The surface covered by the nanobody (VHH) in this study was a patch of loops and helices on a bacterial ferredoxin family protein. It combined nonpolar side chains, including cysteines and prolines, with charged residues and backbone groups available for hydrogen bonding.

Target sequence: MTARKVPRERIPWHPSVEIAKCTGCRVCYEFCQHGVYEWDETAGRPVVARPLNCLVGCSGCQPRCPAGAVSFPDVAEIAALIREIRRELTEGDQAANSRPNRRA

Starting nanobody sequence: QVQLQESGGGLVEAGGSLRLSCLGSGLTSSLIWEGWFRQAPGKEREFVASIFSRDGTTNYADSVKGRFTISRDNAKNTVYLQMSSLKPEDTAVYYCAGVTRSYPVVWGQGTQVTVSS

Predicted starting complex, target first:
Amino acid sequence: MTARKVPRERIPWHPSVEIAKCTGCRVCYEFCQHGVYEWDETAGRPVVARPLNCLVGCSGCQPRCPAGAVSFPDVAEIAALIREIRRELTEGDQAANSRPNRRA
Amino acid sequence: QVQLQESGGGLVEAGGSLRLSCLGSGLTSSLIWEGWFRQAPGKEREFVASIFSRDGTTNYADSVKGRFTISRDNAKNTVYLQMSSLKPEDTAVYYCAGVTRSYPVVWGQGTQVTVSS
């Protein structure tokens, strides 16, 4: 049984940029090697264009933001969500494979 | 592992000029971005100017465009902020900041710039 991989799109792990604090320094965009960000030349700010490219648990751009504008979800909450989704998928697999014979 | 040290601050009359220097030491080849921030009394720290090491791309706050110029001398591991047409509103402590691939943002200790009218 190998069908318990949690789909990436169900995991809301990606950076958020607080616009009021952002100074337009481009650091997050230039640092990220996964293509999470694009640069909006008109606004002079980053766009989280491909949030699903962010590796779950990666937050390397946060401590490199000199303005403190980058944040991530709580790790413990994300871990709990992943466990809940994995349980749901496991129960779905067992229901699809066989139906237990209930006594009553 | 990288240290930054500012110099060149001081007292200057409005309309005058100053050049700030940010000397890098340690693993300075790892710097990918350097910039200047400033903080006036009672205000939050604000971005002034930045330069990327890879392509020399510069950025400026709107309040300093046309008056301030950032540059870098790679041989001396030094970033400069040439300030011209100074105004009393430019009075602040100026901080140099640097970003590496491996470490969080590195800050200098700051240098005071005071512009009198």
């Amino acid at each position: 049984m190998t069908a318990r991989k949690v789909p990436r799109e169900r995991i809301p792990w990606h950076p958020s940029v607080e616009i009021a604090k952002c100074t337009g320094c481009r650091v997050c965009y230039e640092f990220c090697q996964h293509g999470v960000y694009e640069w909006d030349e008109t606004a002079g700010r980053p766009v989280v264009a491909r949030p699903l490219n962010c590796l779950v648990g990666c937050s390397g751009c946060q401590p490199r933001c000199p303005a403190g504008a980058v944040s991530f979800p709580d790790v413990a909450e994300i871990a709990a969500l992943i466990r809940e989704i994995r349980r749901e998928l496991t129960e779905g697999d067992q229901a699809a494979n066989s139906r237990p014979n209930r006594r009553a | 592992q990288v240290q930054l040290q500012e110099s060149g601050g001081g007292l200057v009359e409005a309309g005058g000029s100053l050049r700030l220097s940010c000397l890098g030491s340690g693993l300075t080849s790892s710097l990918i971005w350097e910039g200047w921030f400033r903080q006036a009394p009672g205000k939050e720290r604000e971005f002034v100017a930045s330069i990327f090491s890879r392509d020399g791309t510069t950025n400026y706050a709107d309040s300093v465009k046309g008056r301030f110029t950032i540059s870098r001398d790679n041989a001396k591991n030094t970033v400069y902020l040439q300030m011209s047409s100074l105004k009393p509103e430019d009075t602040a402590v100026y901080y140099c900041a640097g970003v590496t691939r491996s470490y969080p943002v590195v800050w200098g200790q700051g240098t005071q710039v005071t512009v009198s009218s």

The target's loops contributed Thr23, Gly24, Cys25, Cys65, Pro66 and Ala67, and its helices Lys21, Val27, Glu30, Phe31, Pro63 and Arg64. Numbering is sequential along each chain and follows no antibody scheme. Nothing was measured: the structures were predicted, and every outcome was inferred from them. Each mutant was made from, and compared with, the best design so far.

## Mutant 1: V105I

The CDR3 mutation V105I was neither favored nor disfavored by the calculation. It enlarged a branched nonpolar side chain by one carbon. Neither the starting design nor the mutant could be placed reliably on the target, so no contacts could be compared, and the start was retained.

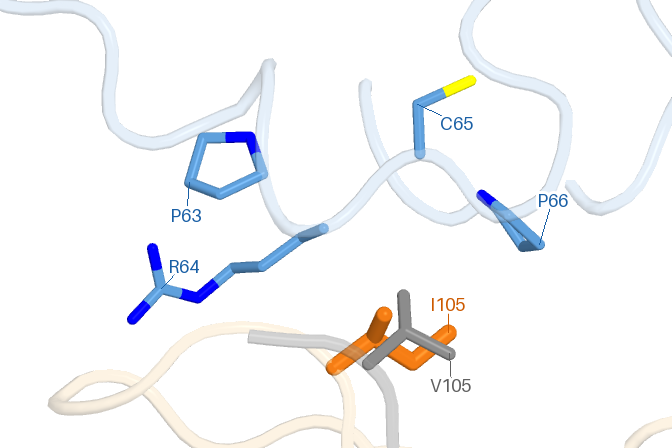
V105I is shown with the old side chain in gray, the new in orange, and target Pro63, Arg64, Cys65 and Pro66 in blue. Here and below, any dashes link polar atoms that lie close in one sampled model; only those that persist from model to model count as bonds in the text.

## Mutant 2: W33Y

The calculation was indifferent to W33Y in CDR1. Exchanging the indole for a smaller phenol ring left the binding mode unresolved, and the binder kept Trp33.

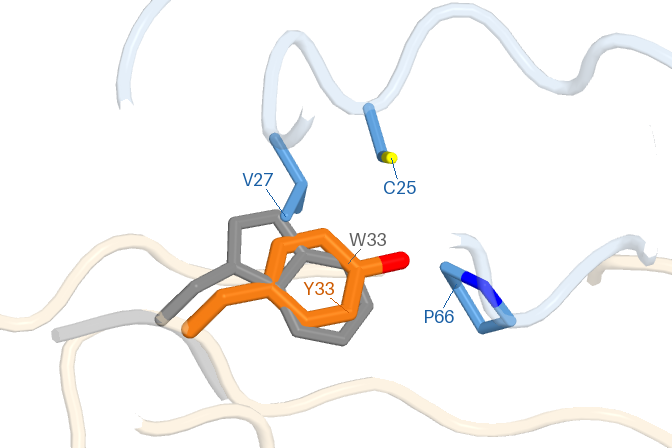
W33Y is shown with target Cys25, Val27 and Pro66.

## Mutant 3: S50H+T100S

S50H+T100S was favored and became the best design so far. A defined pose emerged, in which His50 of CDR2 lay against target Cys25 and Ser100 of CDR3 grazed target Arg64. The imidazole may have supplied packing surface that serine lacked, although the two mutations were not tested separately.

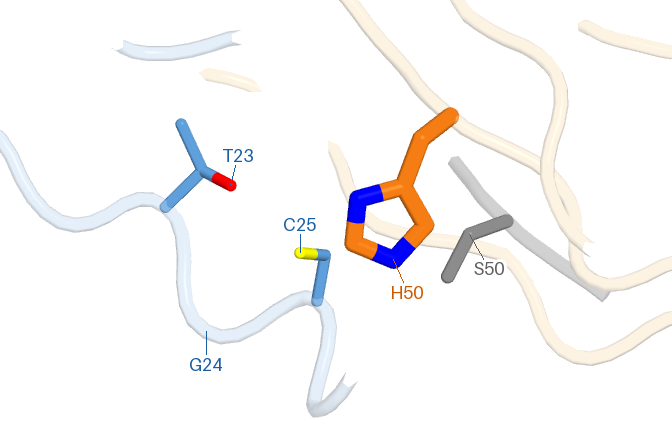
S50H appears beside target Thr23, Gly24 and Cys25.

## Mutant 4: W33E+V105D

The calculation strongly disfavored W33E+V105D. Binder Trp33 had rested against target Cys25, Val27 and Pro66, while binder Val105 had contacted target Arg64 and Pro66 and shared a backbone-to-backbone hydrogen bond with Pro63. The mutant had no reliable pose, plausibly because carboxylates are costly to strip of water against a largely nonpolar surface.

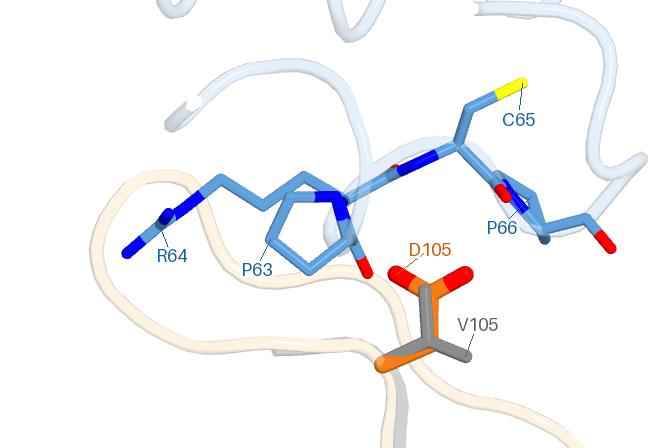
V105D is laid onto the earlier pose, with target Pro63, Arg64 and Pro66.

## Mutant 5: R101K+P104I

R101K+P104I, both in CDR3, was heavily disfavored. Binder Arg101 had made a backbone hydrogen bond to target Arg64, and binder Pro104 had leaned on target Pro63. The mutant could not be positioned with confidence. Charge was conserved, so altered side-chain shape or loop flexibility may have been responsible.

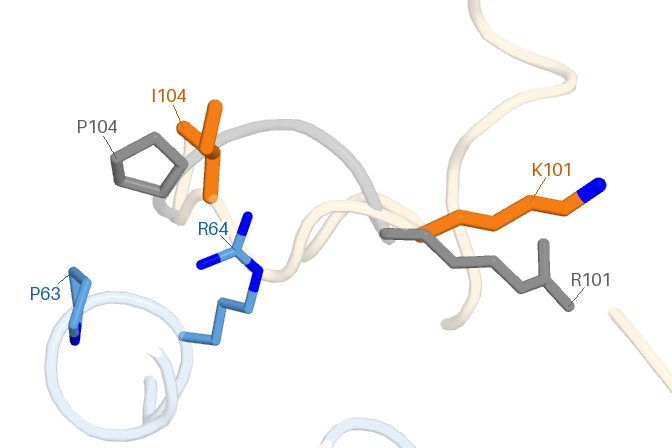
R101K+P104I is laid onto the earlier pose, with target Pro63 and Arg64.

## Mutant 6: P104K

On its own, P104K was strongly disfavored by the calculation. A flexible, charged chain replaced the compact ring that had met target Pro63, and the pose became uncertain. In this background, proline probably helped through that contact or by restraining CDR3.

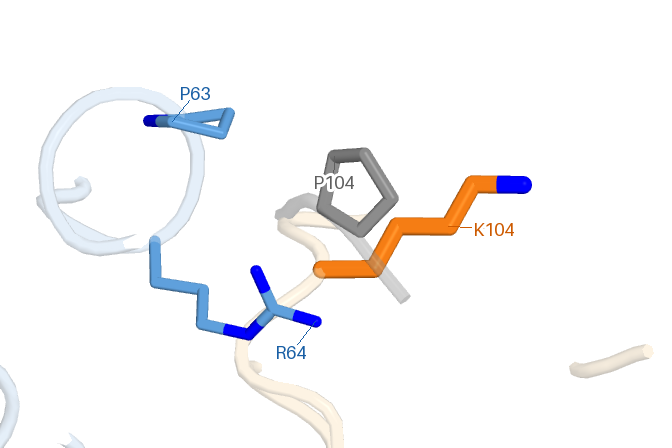
P104K is superimposed on the earlier pose, near target Pro63 and Arg64.

## Mutant 7: S100T+P104R

S100T+P104R left the assessment about unchanged and was not carried forward. Neither new residue touched the target steadily, whereas their predecessors had reached Arg64 and Pro63. The binder also lost contacts from Trp33, Phe52 and Arg101 to target Val27, Arg26 and Arg64, respectively. In exchange, binder Glu44 formed a salt bridge with target Lys21, and binder Tyr103 settled against target Val27 and Glu30. This rearrangement may have offset the loss of proline.

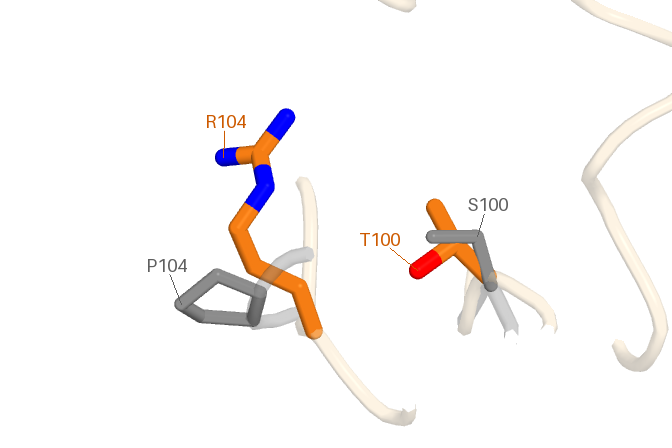
S100T+P104R is shown with the old binder laid onto the new pose and no target residue close enough to draw.

## Mutant 8: N59S+V99I

The pair N59S+V99I was disfavored by a wide margin. Asn59 of CDR2 had hydrogen-bonded to the backbone of target Thr23, and Val99 of CDR3 had sat among target Val27, Arg64 and Pro66. No dependable pose remained. Serine may have been too short for the bond, or isoleucine awkward in this background, but their effects could not be separated.

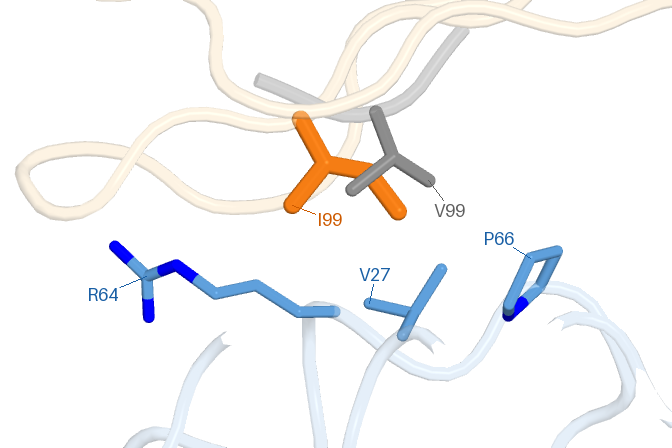
V99I is shown among target Val27, Arg64 and Pro66.

## Mutant 9: W33Y+V105I

Combined as W33Y+V105I, the first two mutations were disfavored. Binder Trp33 and Val105 had both met target Pro66, along with Cys25 and Val27 for the former and Pro63 and Arg64 for the latter. The mutant lacked a well-defined pose, suggesting that exact shape mattered at one or both positions, beyond aromatic or aliphatic character.

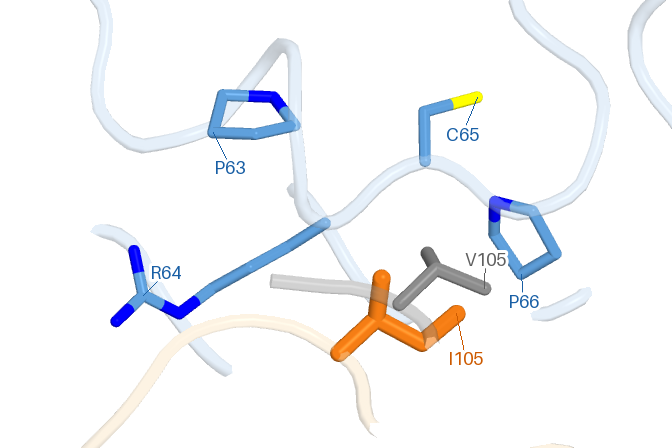
V105I appears with target Pro63, Arg64, Cys65 and Pro66.

## Mutant 10: F52S+R101V

F52S+R101V was strongly favored by the calculation and became the best design so far. In CDR2, Ser52 gave up the contacts of phenylalanine with target Cys25 and Arg26. In CDR3, Val101 kept the backbone hydrogen bond to target Arg64 and added packing against Glu30 and Phe31, whose aromatic ring plausibly suited a small nonpolar partner.

The binder's framework also engaged, with Phe37 reaching target Thr23 and Glu44 forming a salt bridge to target Lys21, although binder Trp33 lost touch with target Val27. This comparison alone could not divide the gain between the mutations.

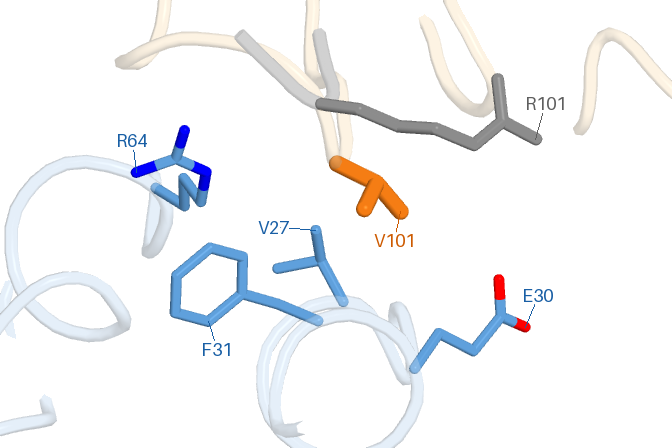
R101V is shown with target Val27, Glu30, Phe31 and Arg64.

## Mutant 11: I32W+S102E

The calculation disfavored I32W+S102E. In CDR1, Ile32 had contacted target Val27, whereas the bulkier tryptophan met Glu30. In CDR3, Glu102 preserved serine's backbone hydrogen bond to target Arg64 but gained no salt bridge. Losing a well-matched nonpolar contact or adding an unpaired charge could each have contributed.

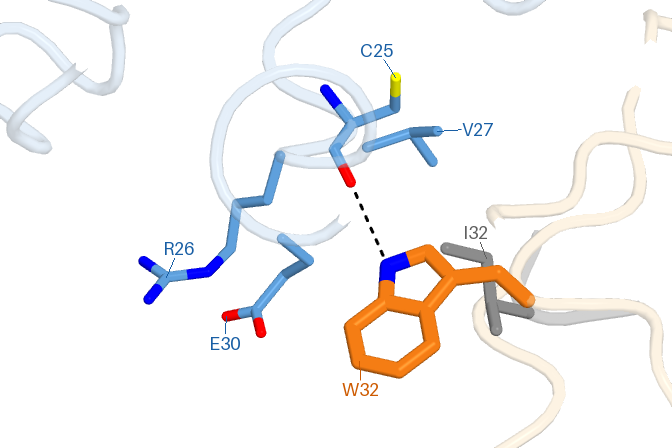
I32W appears beside target Cys25, Arg26, Val27 and Glu30.

## Mutant 12: E34M+S53L

E34M+S53L, in CDR1 and CDR2 respectively, was favored, and both mutations were carried forward. Neither position made a persistent target contact before or after, so the interface contacts did not explain the result. An indirect effect of the more hydrophobic side chains on the binder's loops was possible.

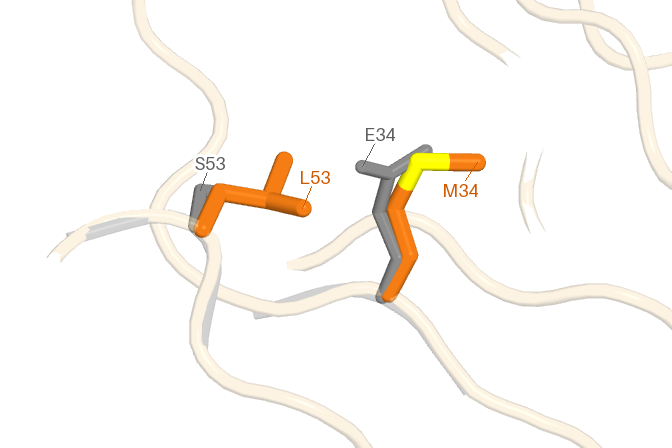
E34M+S53L is shown with no target residue near enough to draw.

## Mutant 13: S100D+P104N

S100D+P104N was sharply disfavored. Binder Asp100 lost serine's light contacts with target Val27 and Arg64, and binder Asn104 only brushed Arg64 where proline had rested on Pro63. The binder also lost hydrogen bonds from Trp33 and His50 to the target backbone at Cys25 and Thr23, and the contact from Ile32 to target Val27. New packing, of binder Trp33 against target Pro66 and binder Tyr103 against target Val27 and Glu30, apparently failed to compensate.

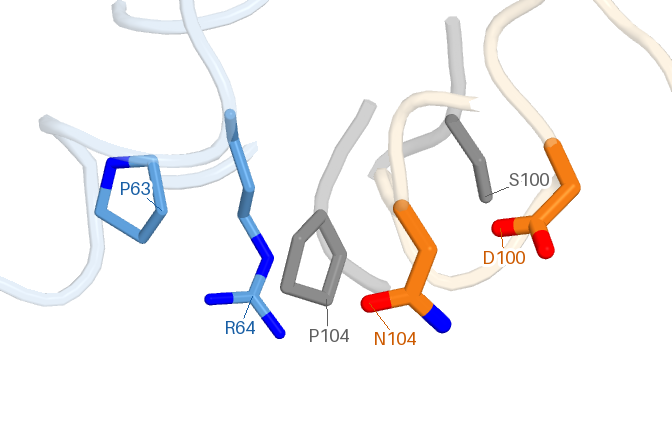
S100D+P104N is shown with target Pro63 and Arg64.

## Mutant 14: V101R

The reversion V101R was strongly disfavored by the calculation. Like valine, arginine lay against target Glu30 and Phe31 and made the backbone hydrogen bond to Arg64, so its partners did not explain the difference. The mutant nevertheless isolated the importance of binder Val101. Confining a long, charged chain there may have been costly, even with a glutamate nearby.

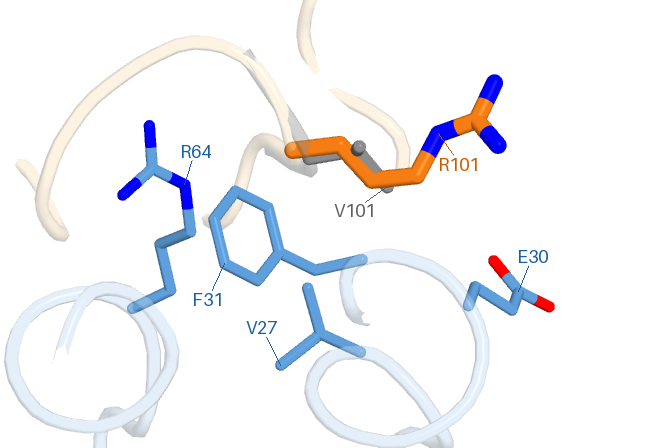
V101R appears with target Val27, Glu30, Phe31 and Arg64.

## Mutant 15: V99L

The calculation favored V99L, making it the best design so far. The longer CDR3 side chain stayed on target Pro66 and exchanged Val27 for Cys25. Target Thr23 gained a hydrogen bond from binder His50 while losing the one between its backbone and binder Asn59. Leucine's reach may have seated the binder more snugly across the two target loops.

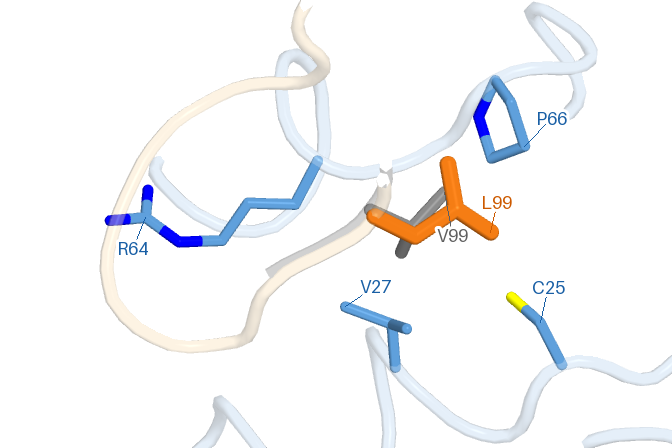
V99L is shown among target Cys25, Val27, Arg64 and Pro66.

## Mutant 16: R54D+Y103W

R54D+Y103W was heavily disfavored. Arg54 of CDR2 had formed a salt bridge with target Glu30, while Tyr103 of CDR3 had only skimmed target Arg64. The mutant could not be placed reliably. Repulsion between the new aspartate and the target glutamate was a plausible cause, although the larger tryptophan could also have interfered.

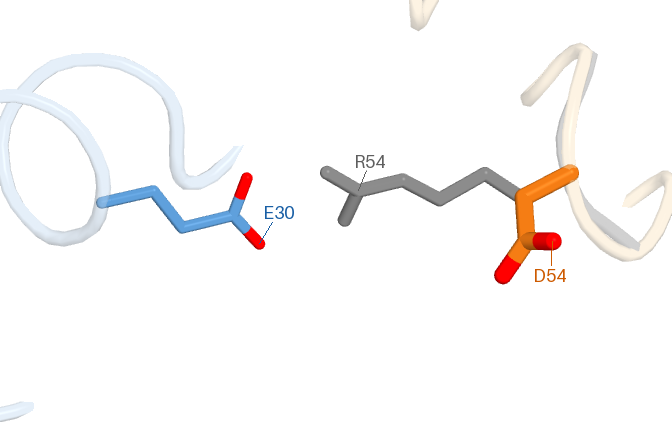
R54D is laid onto the earlier pose, beside target Glu30.

## Mutant 17: L99I+S102A

L99I+S102A made little difference to the calculation and was not adopted. Binder Ile99 still met target Pro66, but both it and binder His50 lost their packing against target Cys25. Binder Ala102 kept the hydrogen bond to target Arg64, as expected for a backbone interaction that needs no hydroxyl. Isoleucine was thus tolerated at position 99 in this combination.

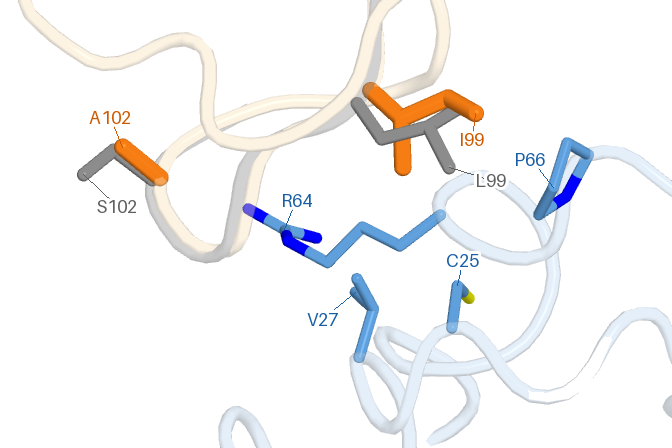
L99I+S102A appears with target Cys25, Val27, Arg64 and Pro66.

## Mutant 18: Y103A

Y103A was neither favored nor disfavored, and tyrosine was retained. Both side chains made only glancing contact with target Arg64, suggesting that this CDR3 ring contributed little in this pose.

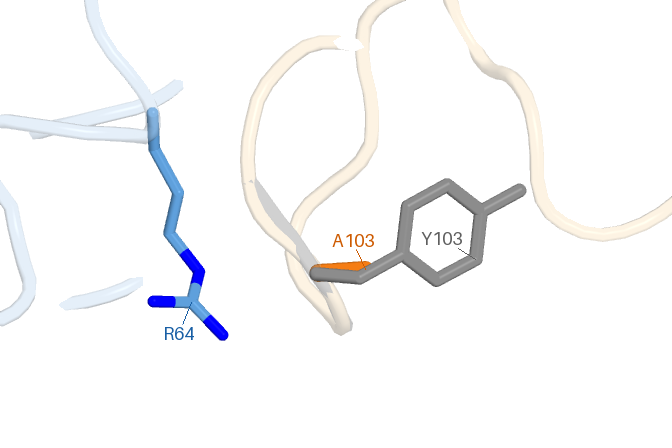
Y103A is shown beside target Arg64.

## The resulting design and the target's preferences

The best design overall was mutant 15, which carried E34M+S50H+F52S+S53L+V99L+T100S+R101V. The calculation strongly favored it over the start and predicted its interface with confidence.

Final nanobody sequence: QVQLQESGGGLVEAGGSLRLSCLGSGLTSSLIWMGWFRQAPGKEREFVAHISLRDGTTNYADSVKGRFTISRDNAKNTVYLQMSSLKPEDTAVYYCAGLSVSYPVVWGQGTQVTVSS

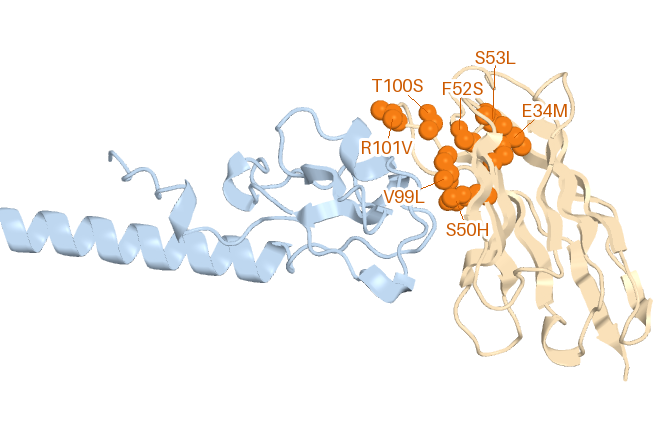
The whole final complex is shown with the target in pale blue, the binder in pale orange, and side chains that differ from the start as orange spheres.

The predictions favored a CDR3 that combined nonpolar packing with backbone hydrogen bonds. Binder Val101, against target Glu30 and Phe31, was much preferred to arginine, and binder Leu99, against target Cys25 and Pro66, was preferred to valine. Binder Pro104 and Val105 covered target Pro63, Arg64 and Pro66, while the binder's backbone at positions 101, 102 and 105 bonded to target Arg64 or Pro63.

Around this loop, the favored design used rings and complementary charges. Binder Trp33 and His50 both packed and hydrogen-bonded along the target's Thr23 to Cys25 loop, and binder Ile32 covered target Val27. Framework Phe47 met target Thr23, and framework Phe37 and Trp107 met target Pro66. Salt bridges joined binder Glu44 to target Lys21 and binder Arg54 to target Glu30.

For predicted binding, the clearest binder residues to avoid were Arg101 and Lys104. Acidic residues at 33, 54, 100, 102 or 105 appeared only in disfavored pairs, so the evidence against each was weaker. The predictions allowed more latitude where a side chain did little at the interface, accepting alanine at binder position 103 and, alongside L99I, at 102.